# Designing an antibody Fv against an acyl carrier protein

The target is an acyl carrier protein from Ignavibacteriota: MSEQKYSDLIRNFIVDNFLFGDDSQLKNDTPLFEKGIIDSTGVLELVSFIEENYKITILDDELVQDNFSSISSIEKFLQNKLNNKNS

The starting Fv, with heavy (H:) and light (L:) chains each numbered sequentially, is: VH: EVQLVQSGAEVKKPGSSVKVSCKASGGTFSHYAISWVRQAPGQGLEWMGGIDLFIGTTNYAQKFQGRVTITADESTSTAYMELSSLRSEDTAVYYCARYPLFSRRPPYSSASWGQGTLVTVSS VL: NFMLTQPHSVSESPGKTVTISCTRSSGSFKNLLVYWYQQRPGSAPTTVIYRNDKRPSGVPDRFSGSIDSSSNSASLTISGLKTEDEADYYCQSLDSSIFYVVFGGGTKLTVL

The two are predicted to dock like this:
């Protein structure tokens, strides 16, 4: 998948589930945890969404704050994960 | 098996501070939340505060706000609770308890408890 | 911002059933997780019920937890009482969205 397609899917999920449809303050580098946009229960929902939509399994050692702290972080993680899946 | 091992008993003077450690083994340290709970002699369990180790946020019971500081060190898998301005009524056993955040089974499954740390405050 | 109230003590004979209540001073348990702990003298607490009604491995199925959805009440029920069940029992609520915990005052169970 292209970088733009990952960004669109992840952004839409965050807006719909954690921002009540209001994307006015959400940028790709917005710190999701510091801004209180996502909490630990929200991370579990986001992980489930990612695993289902990209047909991957996120390992326990991959479930770290740095991989999910912003849309940009999630995109980078997904690109690396999907590249390894194809090898 | 999850284990929480706390630091040893301490005797403190009024007005001083105490820092109790809680070393966790088993699982990924950042996938848990840690509570600190105390029990004065003959009394019930009293929640002091806790830390969500994934997000890194803390929350404190109002009674202890301003006197308690909860921190963690991921490199040593150790959480800390520091209580300042000690009084005789702070004499208690201090427990840590650990709650899973990201169990592939339902989150916040079984809590694990440390062995307790007796802190005695006497003049 | 609320309190959890438990009876100070309960007693019952071996083989019988006891129920320990945990009542919230305001609001409901709908968005809270309820835990129950057993504590024997001189020992750390141990979990007997988590997430309202689940038993950890090694806890007998005669221990059960419930939430009354029409009231501010949670309950721990122990059937087939044994003398080894004599202990203090604490309910605890957990608000997982902010990681905030409230304990009940505890109940001393005596098995006569």
């Amino acid at each position: 998948m292209s970088e733009q397609k990952y960004s669109d899917l992840i952004r839409n999920f965050i807006v719909d589930n954690f921002l009540f449809g209001d994307d006015s303050q959400l940028k790709n580098d917005t710190p999701l945890f510091e801004k209180g946009i996502i909490d630990s229960t929200g991370v579990l929902e986001l992980v489930s969404f990612i695993e289902e939509n990209y047909k991957i399994t996120i390992l326990d050692d991959e479930l770290v704050q740095d991989n999910f702290s912003s849309i940009s972080s999630i995109e980078k993680f997904l690109q690396n994960k999907l590249n390894n899946k194809n090898s | 098996e999850v284990q929480l091992v706390q630091s040893g008993a301490e005797v403190k003077k009024p007005g001083s501070s105490v820092k109790v450690s809680c070393k966790a083994s088993g699982g990924t340290f950042s996938h848990y939340a840690i509570s600190w709970v105390r029990q004065a002699p003959g009394q019930g369990l009293e929640w002091m505060g806790g830390i969500d180790l994934f997000i890194g946020t803390t929350n404190y019971a109002q009674k202890f706000q301003g006197r308690v500081t909860i921190t963690a060190d991921e490199s040593t898998s150790t959480a800390y609770m520091e209580l300042s301005s000690l009084r005789s009524e702070d004499t208690a056993v201090y427990y840590c308890a650990r709650y899973p955040l990201f169990s592939r089974r339902p989150p916040y499954s079984s809590a694990s408890w440390g062995q307790g740390t007796l802190v005695t405050v006497s003049s | 911002n609320f309190m959890l109230t438990q009876p100070h003590s309960v007693s019952e004979s071996p083989g019988k059933t006891v129920t320990i209540s945990c009542t919230r001073s305001s609001g409901s348990f709908k968005n809270l997780l309820v835990y129950w702990y057993q504590q024997r003298p001189g020992s750390a607490p141990t979990t007997v019920i988590y997430r309202n009604d689940k038993r950890p491995s090694g806890v007998p199925d005669r221990f059960s937890g419930s939430i009354d959805s029409s009231s501010n009440s949670a309950s721990l029920t122990i059937s087939g009482l044994k003398t080894e069940d004599e202990a203090d029992y604490y309910c605890q609520s957990l608000d997982s969205s902010i990681f905030y915990v409230v304990f009940g005052g505890g109940t001393k169970l005596t098995v006569l």

All structures and binding effects described here are computed predictions, not experimental measurements.

## The heavy-chain loops

Should we expect H:H31→L with H:I55→T to boost binding? In the starting design, our first reference, H:H31 in CDR-H1 rests against target D60 and L63 and hydrogen-bonds to the L63 backbone. H:I55 in CDR-H2 touches target F33 and D39, and its backbone bonds to Q65.

No, expect a steep decline. The variant cannot be placed reliably on the target. Leucine cannot make histidine's hydrogen bond, and threonine offers less nonpolar surface than isoleucine, so either mutation could be responsible.

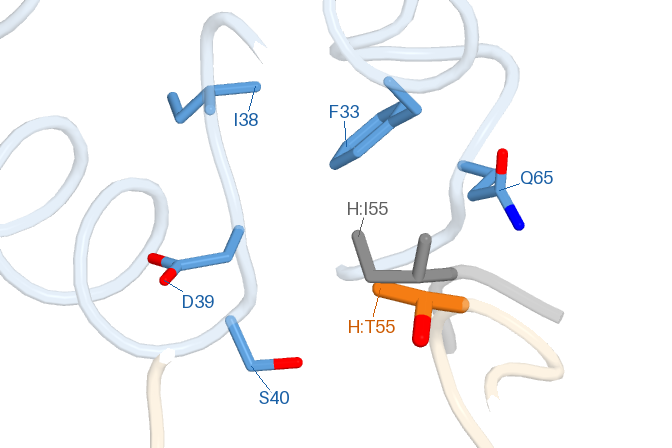
H:I55→T near target F33, I38, D39, S40 and Q65, with the old side chain gray, the new one orange and target residues blue. Throughout, dashed lines are the polar contacts of just the one model drawn; the text counts only contacts that most of the models share.

If the binder carried H:F54→S, would it bind more strongly? This CDR-H2 ring sits among target F33, V43, L63, V64 and Q65, while its backbone hydrogen-bonds to Q65.

No, predicted binding weakens greatly, and no dependable bound structure emerges. A small, polar serine probably leaves this largely hydrophobic pocket unfilled.

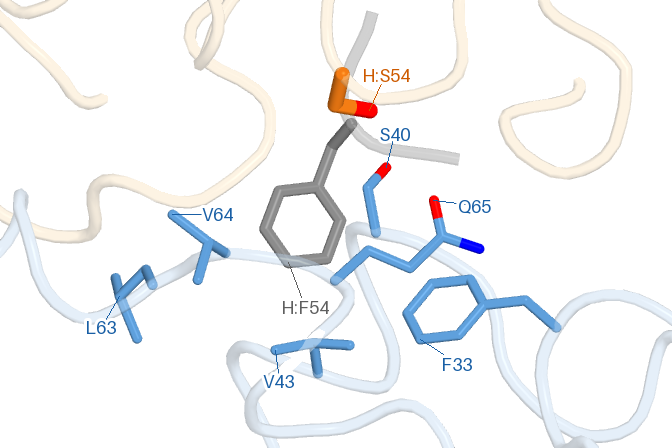
H:F54→S among target F33, V43, L63, V64 and Q65.

Is binding impaired by H:S103→D with H:P107→I? Both original residues lie in CDR-H3, and neither has a lasting contact with the target.

Not at all: predicted binding is enhanced, and this variant becomes the reference. The new residues make no steady contact either, but nearby H:F102 now reaches target L44. The loop may settle differently, though neither mutation can be credited alone.

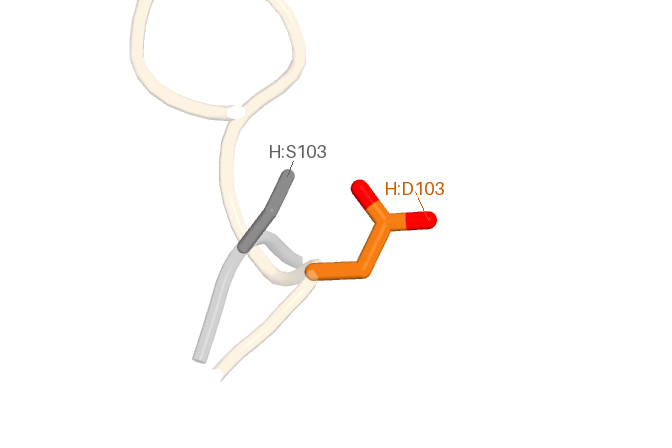
H:S103→D, with no target residue close enough to draw.

## The contacts around target D60, S40 and Q65

How does the H:T28→I variant compare with the reference in affinity? The threonine, in CDR-H1, has no consistent partner on the target.

It is predicted to outperform the reference and is carried forward. Isoleucine lies against target D60, suggesting that its larger nonpolar side chain covers surface that threonine misses.

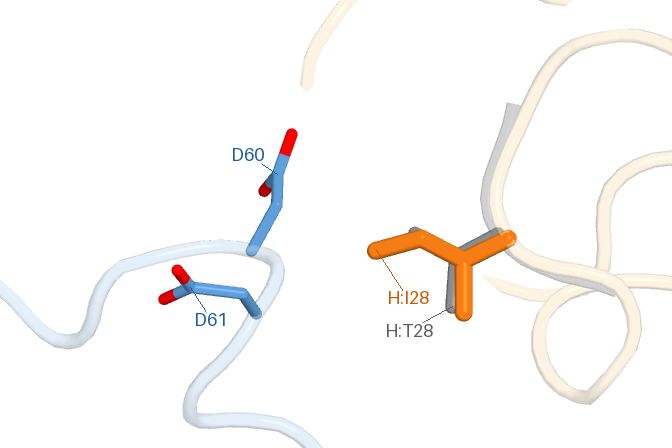
H:T28→I beside target D60 and D61.

Does H:I28→R with H:F102→I improve complementarity? In the reference, H:I28 touches target D60, and H:F102 in CDR-H3 covers target S40, V43 and L63.

No, modelled binding worsens. H:R28 meets target D61 instead, while H:I102 keeps the ring's partners. H:H31 loses a hydrogen bond to the target D60 backbone, and H:I55 loses contact with target S40. A shifted CDR-H1 or a looser fit by the smaller isoleucine could explain the decline.

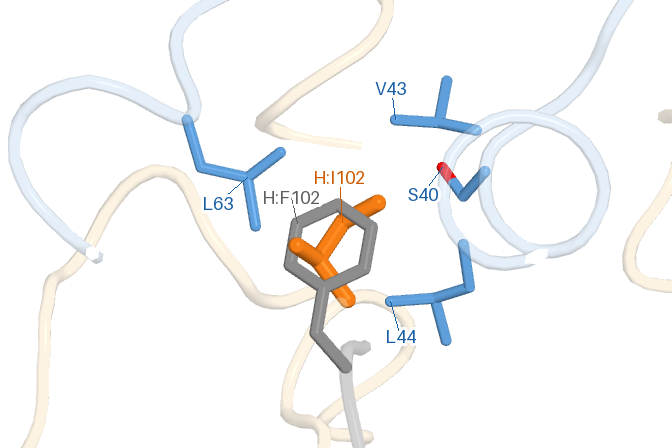
H:F102→I against target S40, V43, L44 and L63.

Would swapping the reference for a variant with H:D52→E and H:I107→P improve our hit? H:D52 in CDR-H2 hydrogen-bonds to target S40, whereas H:I107 has no regular contact.

No, the prediction is a lateral change, so the reference stays. Glutamate keeps the bond, the restored proline stays clear of the target, and H:I55 slips off target S40. A longer acid seems tolerable, although the two mutations could be offsetting each other.

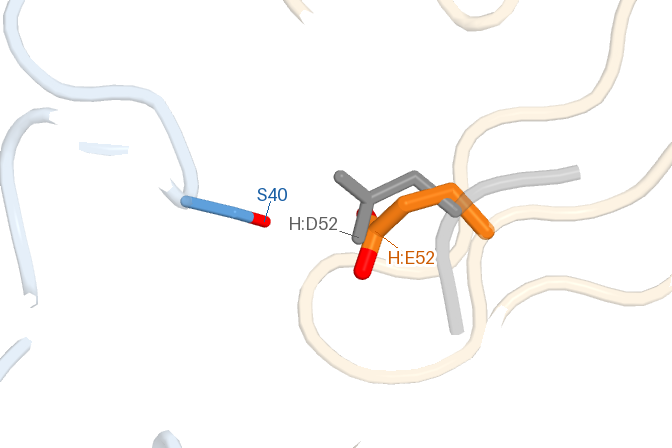
H:D52→E beside target S40.

Should we expect a boost from H:G56→D with H:I107→P? Neither the CDR-H2 glycine nor the CDR-H3 isoleucine steadily engages the target.

Yes, a boost is predicted, and both mutations enter the reference. H:D56 only grazes target Q65, proline adds no contact, and H:I55 again loses target S40, so the contacts do not explain the gain. Since the same proline brings no net benefit in the previous variant, replacing the flexible glycine is a plausible but unproven cause.

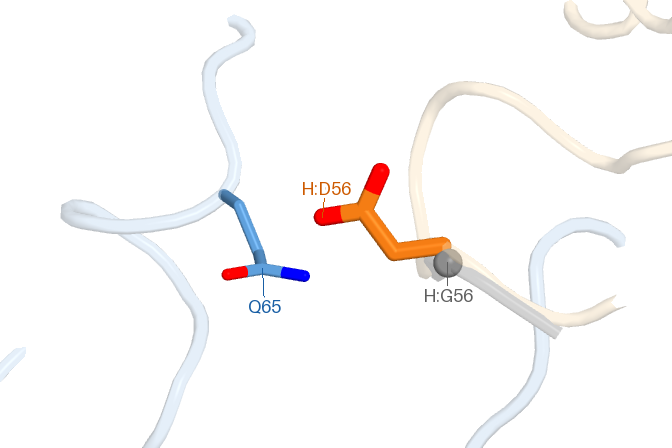
H:G56→D near target Q65.

If the binder carried H:F54→H, would its hold on the target get stronger? Phenylalanine still occupies the pocket formed by target F33, V43, L63, V64 and Q65.

No, it is predicted to weaken sharply, and the model finds no convincing placement. A ring alone seems insufficient: histidine is smaller and more polar, a likely mismatch for these hydrophobic neighbors.

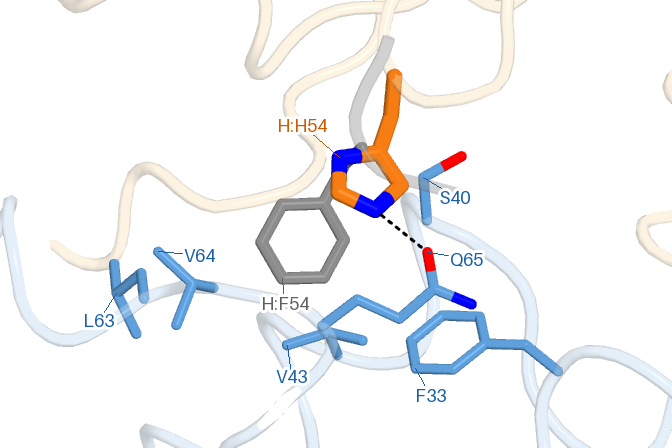
H:F54→H among target F33, V43, L63, V64 and Q65.

Is binding impaired by H:D52→N, which replaces the acid that hydrogen-bonds to target S40?

Yes, computed binding is impaired, even though asparagine keeps the bond. The side chains are similar in size, so charge is the likely difference, since a carboxylate generally accepts stronger hydrogen bonds than an amide. That also fits the apparent tolerance of glutamate here.

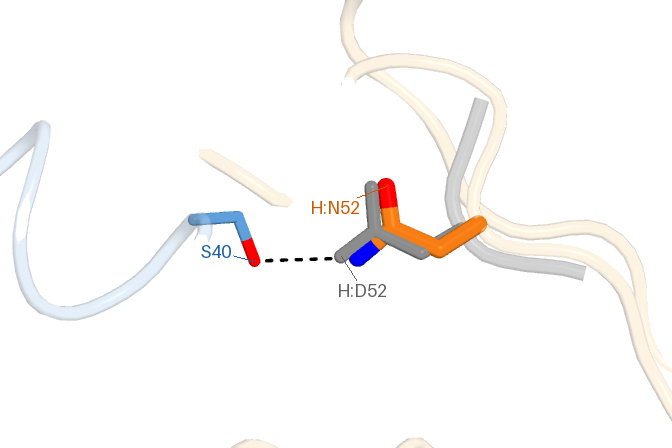
H:D52→N beside target S40.

## The acidic patch and the hydrophobic pocket

How does the affinity of the H:R105→K variant compare with that of the reference? There, this CDR-H3 arginine forms salt bridges with target E51 and D60 and hydrogen-bonds to the I58 backbone.

Its predicted affinity closely matches the reference, which is retained. Yet lysine holds none of those contacts steadily. Neighboring H:R104 engages the same target residues and may make a second arginine dispensable.

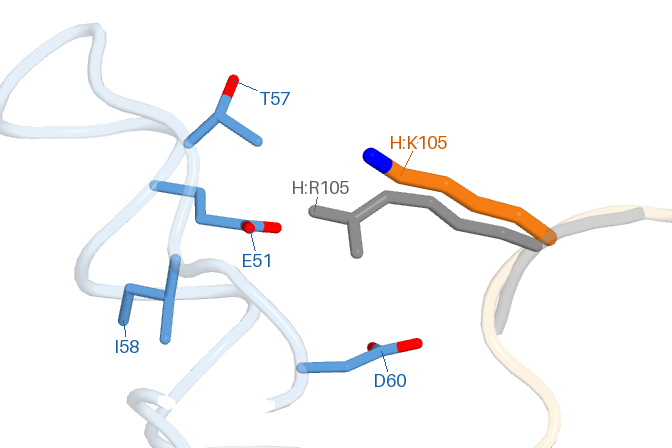
H:R105→K near target E51, T57, I58 and D60.

Does H:F54→Y with H:F102→L improve the fit at the interface? H:F54 contacts target F33, V43, L63, V64 and Q65, while H:F102 lies over target S40, V43, L44 and L63.

No, predicted binding worsens greatly. Tyrosine keeps the old contacts, adds target S40 and hydrogen-bonds to the L63 backbone, while leucine no longer reaches target L63. H:H31 loses its packing against target D60 and its bonds to the D60 and L63 backbones. The new hydroxyl may displace the histidine, or the smaller leucine may leave a gap. An added hydrogen bond does not guarantee a better interface.

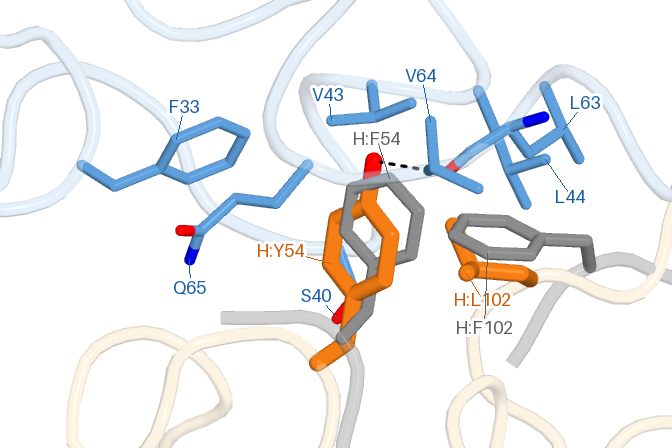
H:F54→Y and H:F102→L with target F33, S40, V43, L44, L63, V64 and Q65.

Would trading the reference for a variant with H:D52→E and H:R104→M give a better hit? H:D52 bonds to target S40. H:R104 in CDR-H3 leans on target L44, forms salt bridges with E51 and D60, and bonds to the I58 backbone.

No, a major setback is predicted. Glutamate preserves its bond, but methionine finds no stable contact, and H:L101 parts from target S40. Because H:D52→E appears tolerated in its earlier pairing, suspicion falls mainly on losing the arginine's positive charge beside the acidic patch.

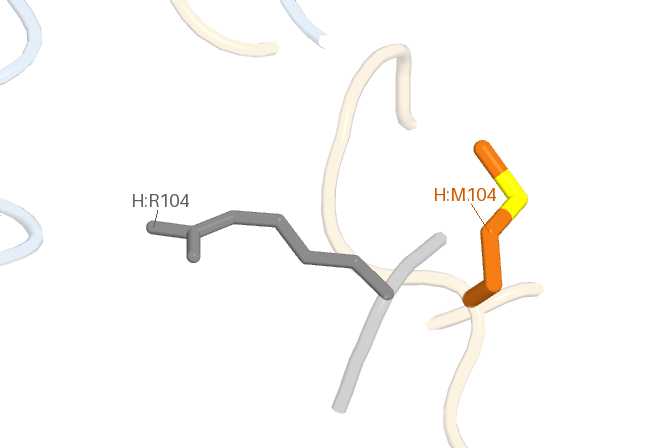
H:R104→M, with the old binder laid onto the new pose and no target residue close enough to draw.

## The rim and the center

Should we expect H:D56→N to strengthen binding? The aspartate only brushes target Q65.

No, expect essentially no change, so the reference keeps aspartate. Asparagine touches target Q65 just as lightly. Charge seems unimportant here, in contrast to the same substitution at H:D52.

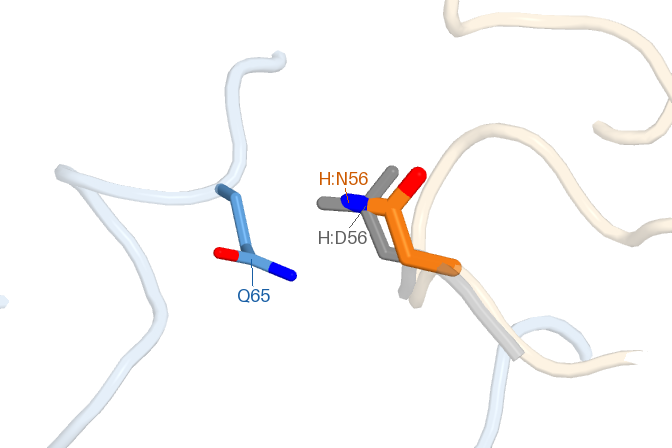
H:D56→N near target Q65.

With H:H31→R and H:D56→L, would the Fv bind more tightly? H:H31 nestles against target D60 and L63 and hydrogen-bonds to both backbones, while H:D56 skims target Q65.

No, modelled binding becomes far weaker. Arginine stays against target D60 and L63 but makes neither hydrogen bond, leucine has no lasting contact, and H:I28 comes away from target D60. Histidine's fit to the backbone may matter more than placing a positive charge near an acid, though an exposed leucine could also carry a cost.

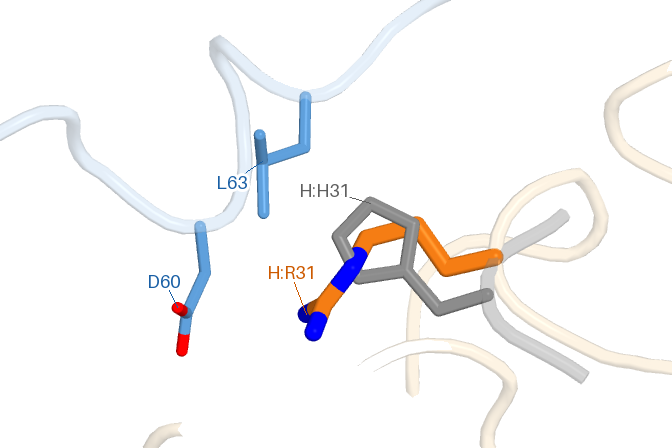
H:H31→R against target D60 and L63.

Is binding impaired by H:I28→N with H:R104→L? H:I28 rests on target D60, and H:R104 ties together target L44, E51, D60 and the I58 backbone.

Yes, it is predicted to be impaired. Asparagine makes only glancing contact with target D60, and H:H31 loses its bond to that residue's backbone. Leucine settles against target L44 and V47 but cannot form salt bridges. Its nonpolar contacts may repay part of the loss, although the two mutations' effects cannot be separated.

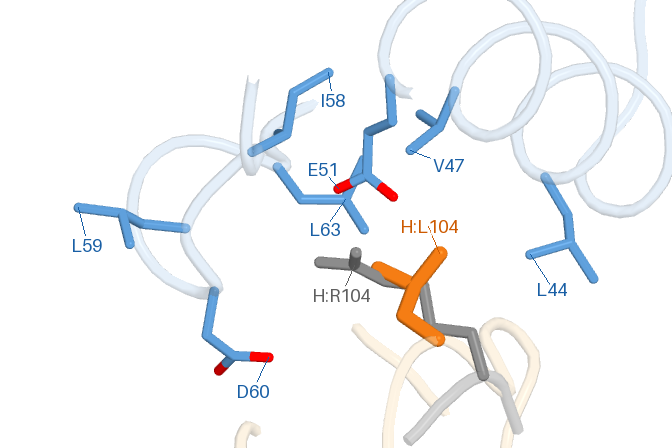
H:R104→L near target L44, V47, E51, I58 and D60.

How does a variant with H:H31→A and H:F54→D measure up to the reference in affinity? H:H31 bonds to the backbones of target D60 and L63, and H:F54 fills the pocket around target F33, V43 and L63.

It falls far short in the prediction, with no trustworthy bound arrangement to inspect. Alanine cannot supply histidine's hydrogen bonds, and aspartate would bring a charge into a hydrophobic pocket. Either could be costly.

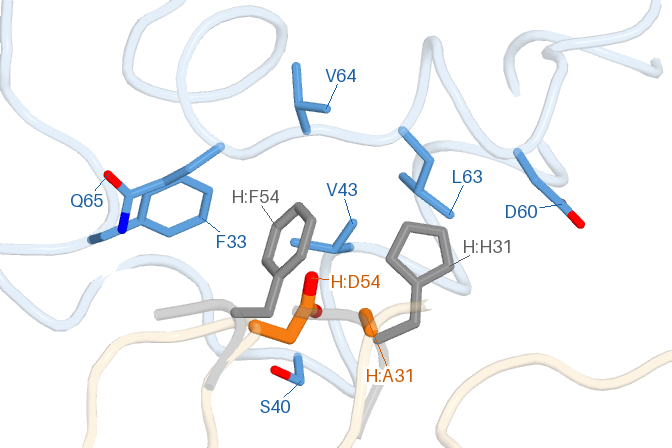
H:F54→D and H:H31→A, with the variant laid onto the earlier design's pose near target F33, V43, D60, L63 and Q65.

## The whole interface

The best design in the series carries H:T28→I, H:G56→D and H:S103→D: VH: EVQLVQSGAEVKKPGSSVKVSCKASGGIFSHYAISWVRQAPGQGLEWMGGIDLFIDTTNYAQKFQGRVTITADESTSTAYMELSSLRSEDTAVYYCARYPLFDRRPPYSSASWGQGTLVTVSS VL: NFMLTQPHSVSESPGKTVTISCTRSSGSFKNLLVYWYQQRPGSAPTTVIYRNDKRPSGVPDRFSGSIDSSSNSASLTISGLKTEDEADYYCQSLDSSIFYVVFGGGTKLTVL

Its predicted binding is far better than that of the starting Fv, and its interface is modelled with moderate confidence. The heavy chain dominates, with the light chain contributing a hydrogen bond from L:S96 to target T41.

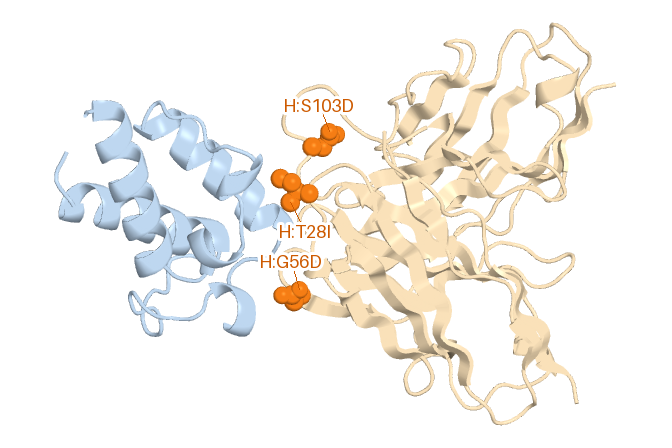
The whole final complex, with the target pale blue, the binder pale orange and side chains that differ from the start as orange spheres.

The predictions favor phenylalanine at H:54, in the hydrophobic pocket around target F33, V43 and L63, and an acid at H:52 to accept a hydrogen bond from target S40. On the less direct evidence of paired mutations, they also favor phenylalanine at H:102, histidine at H:31 to bond with the target D60 and L63 backbones, and arginine at H:104 to bridge target E51 and D60. Around these anchors they prefer isoleucine at H:28, and accept aspartate or asparagine at H:56 and arginine or lysine at H:105. They argue against small or polar residues in the pocket, neutralizing H:52 or H:104, and changes that cost H:H31 its hydrogen bonds to the target backbone.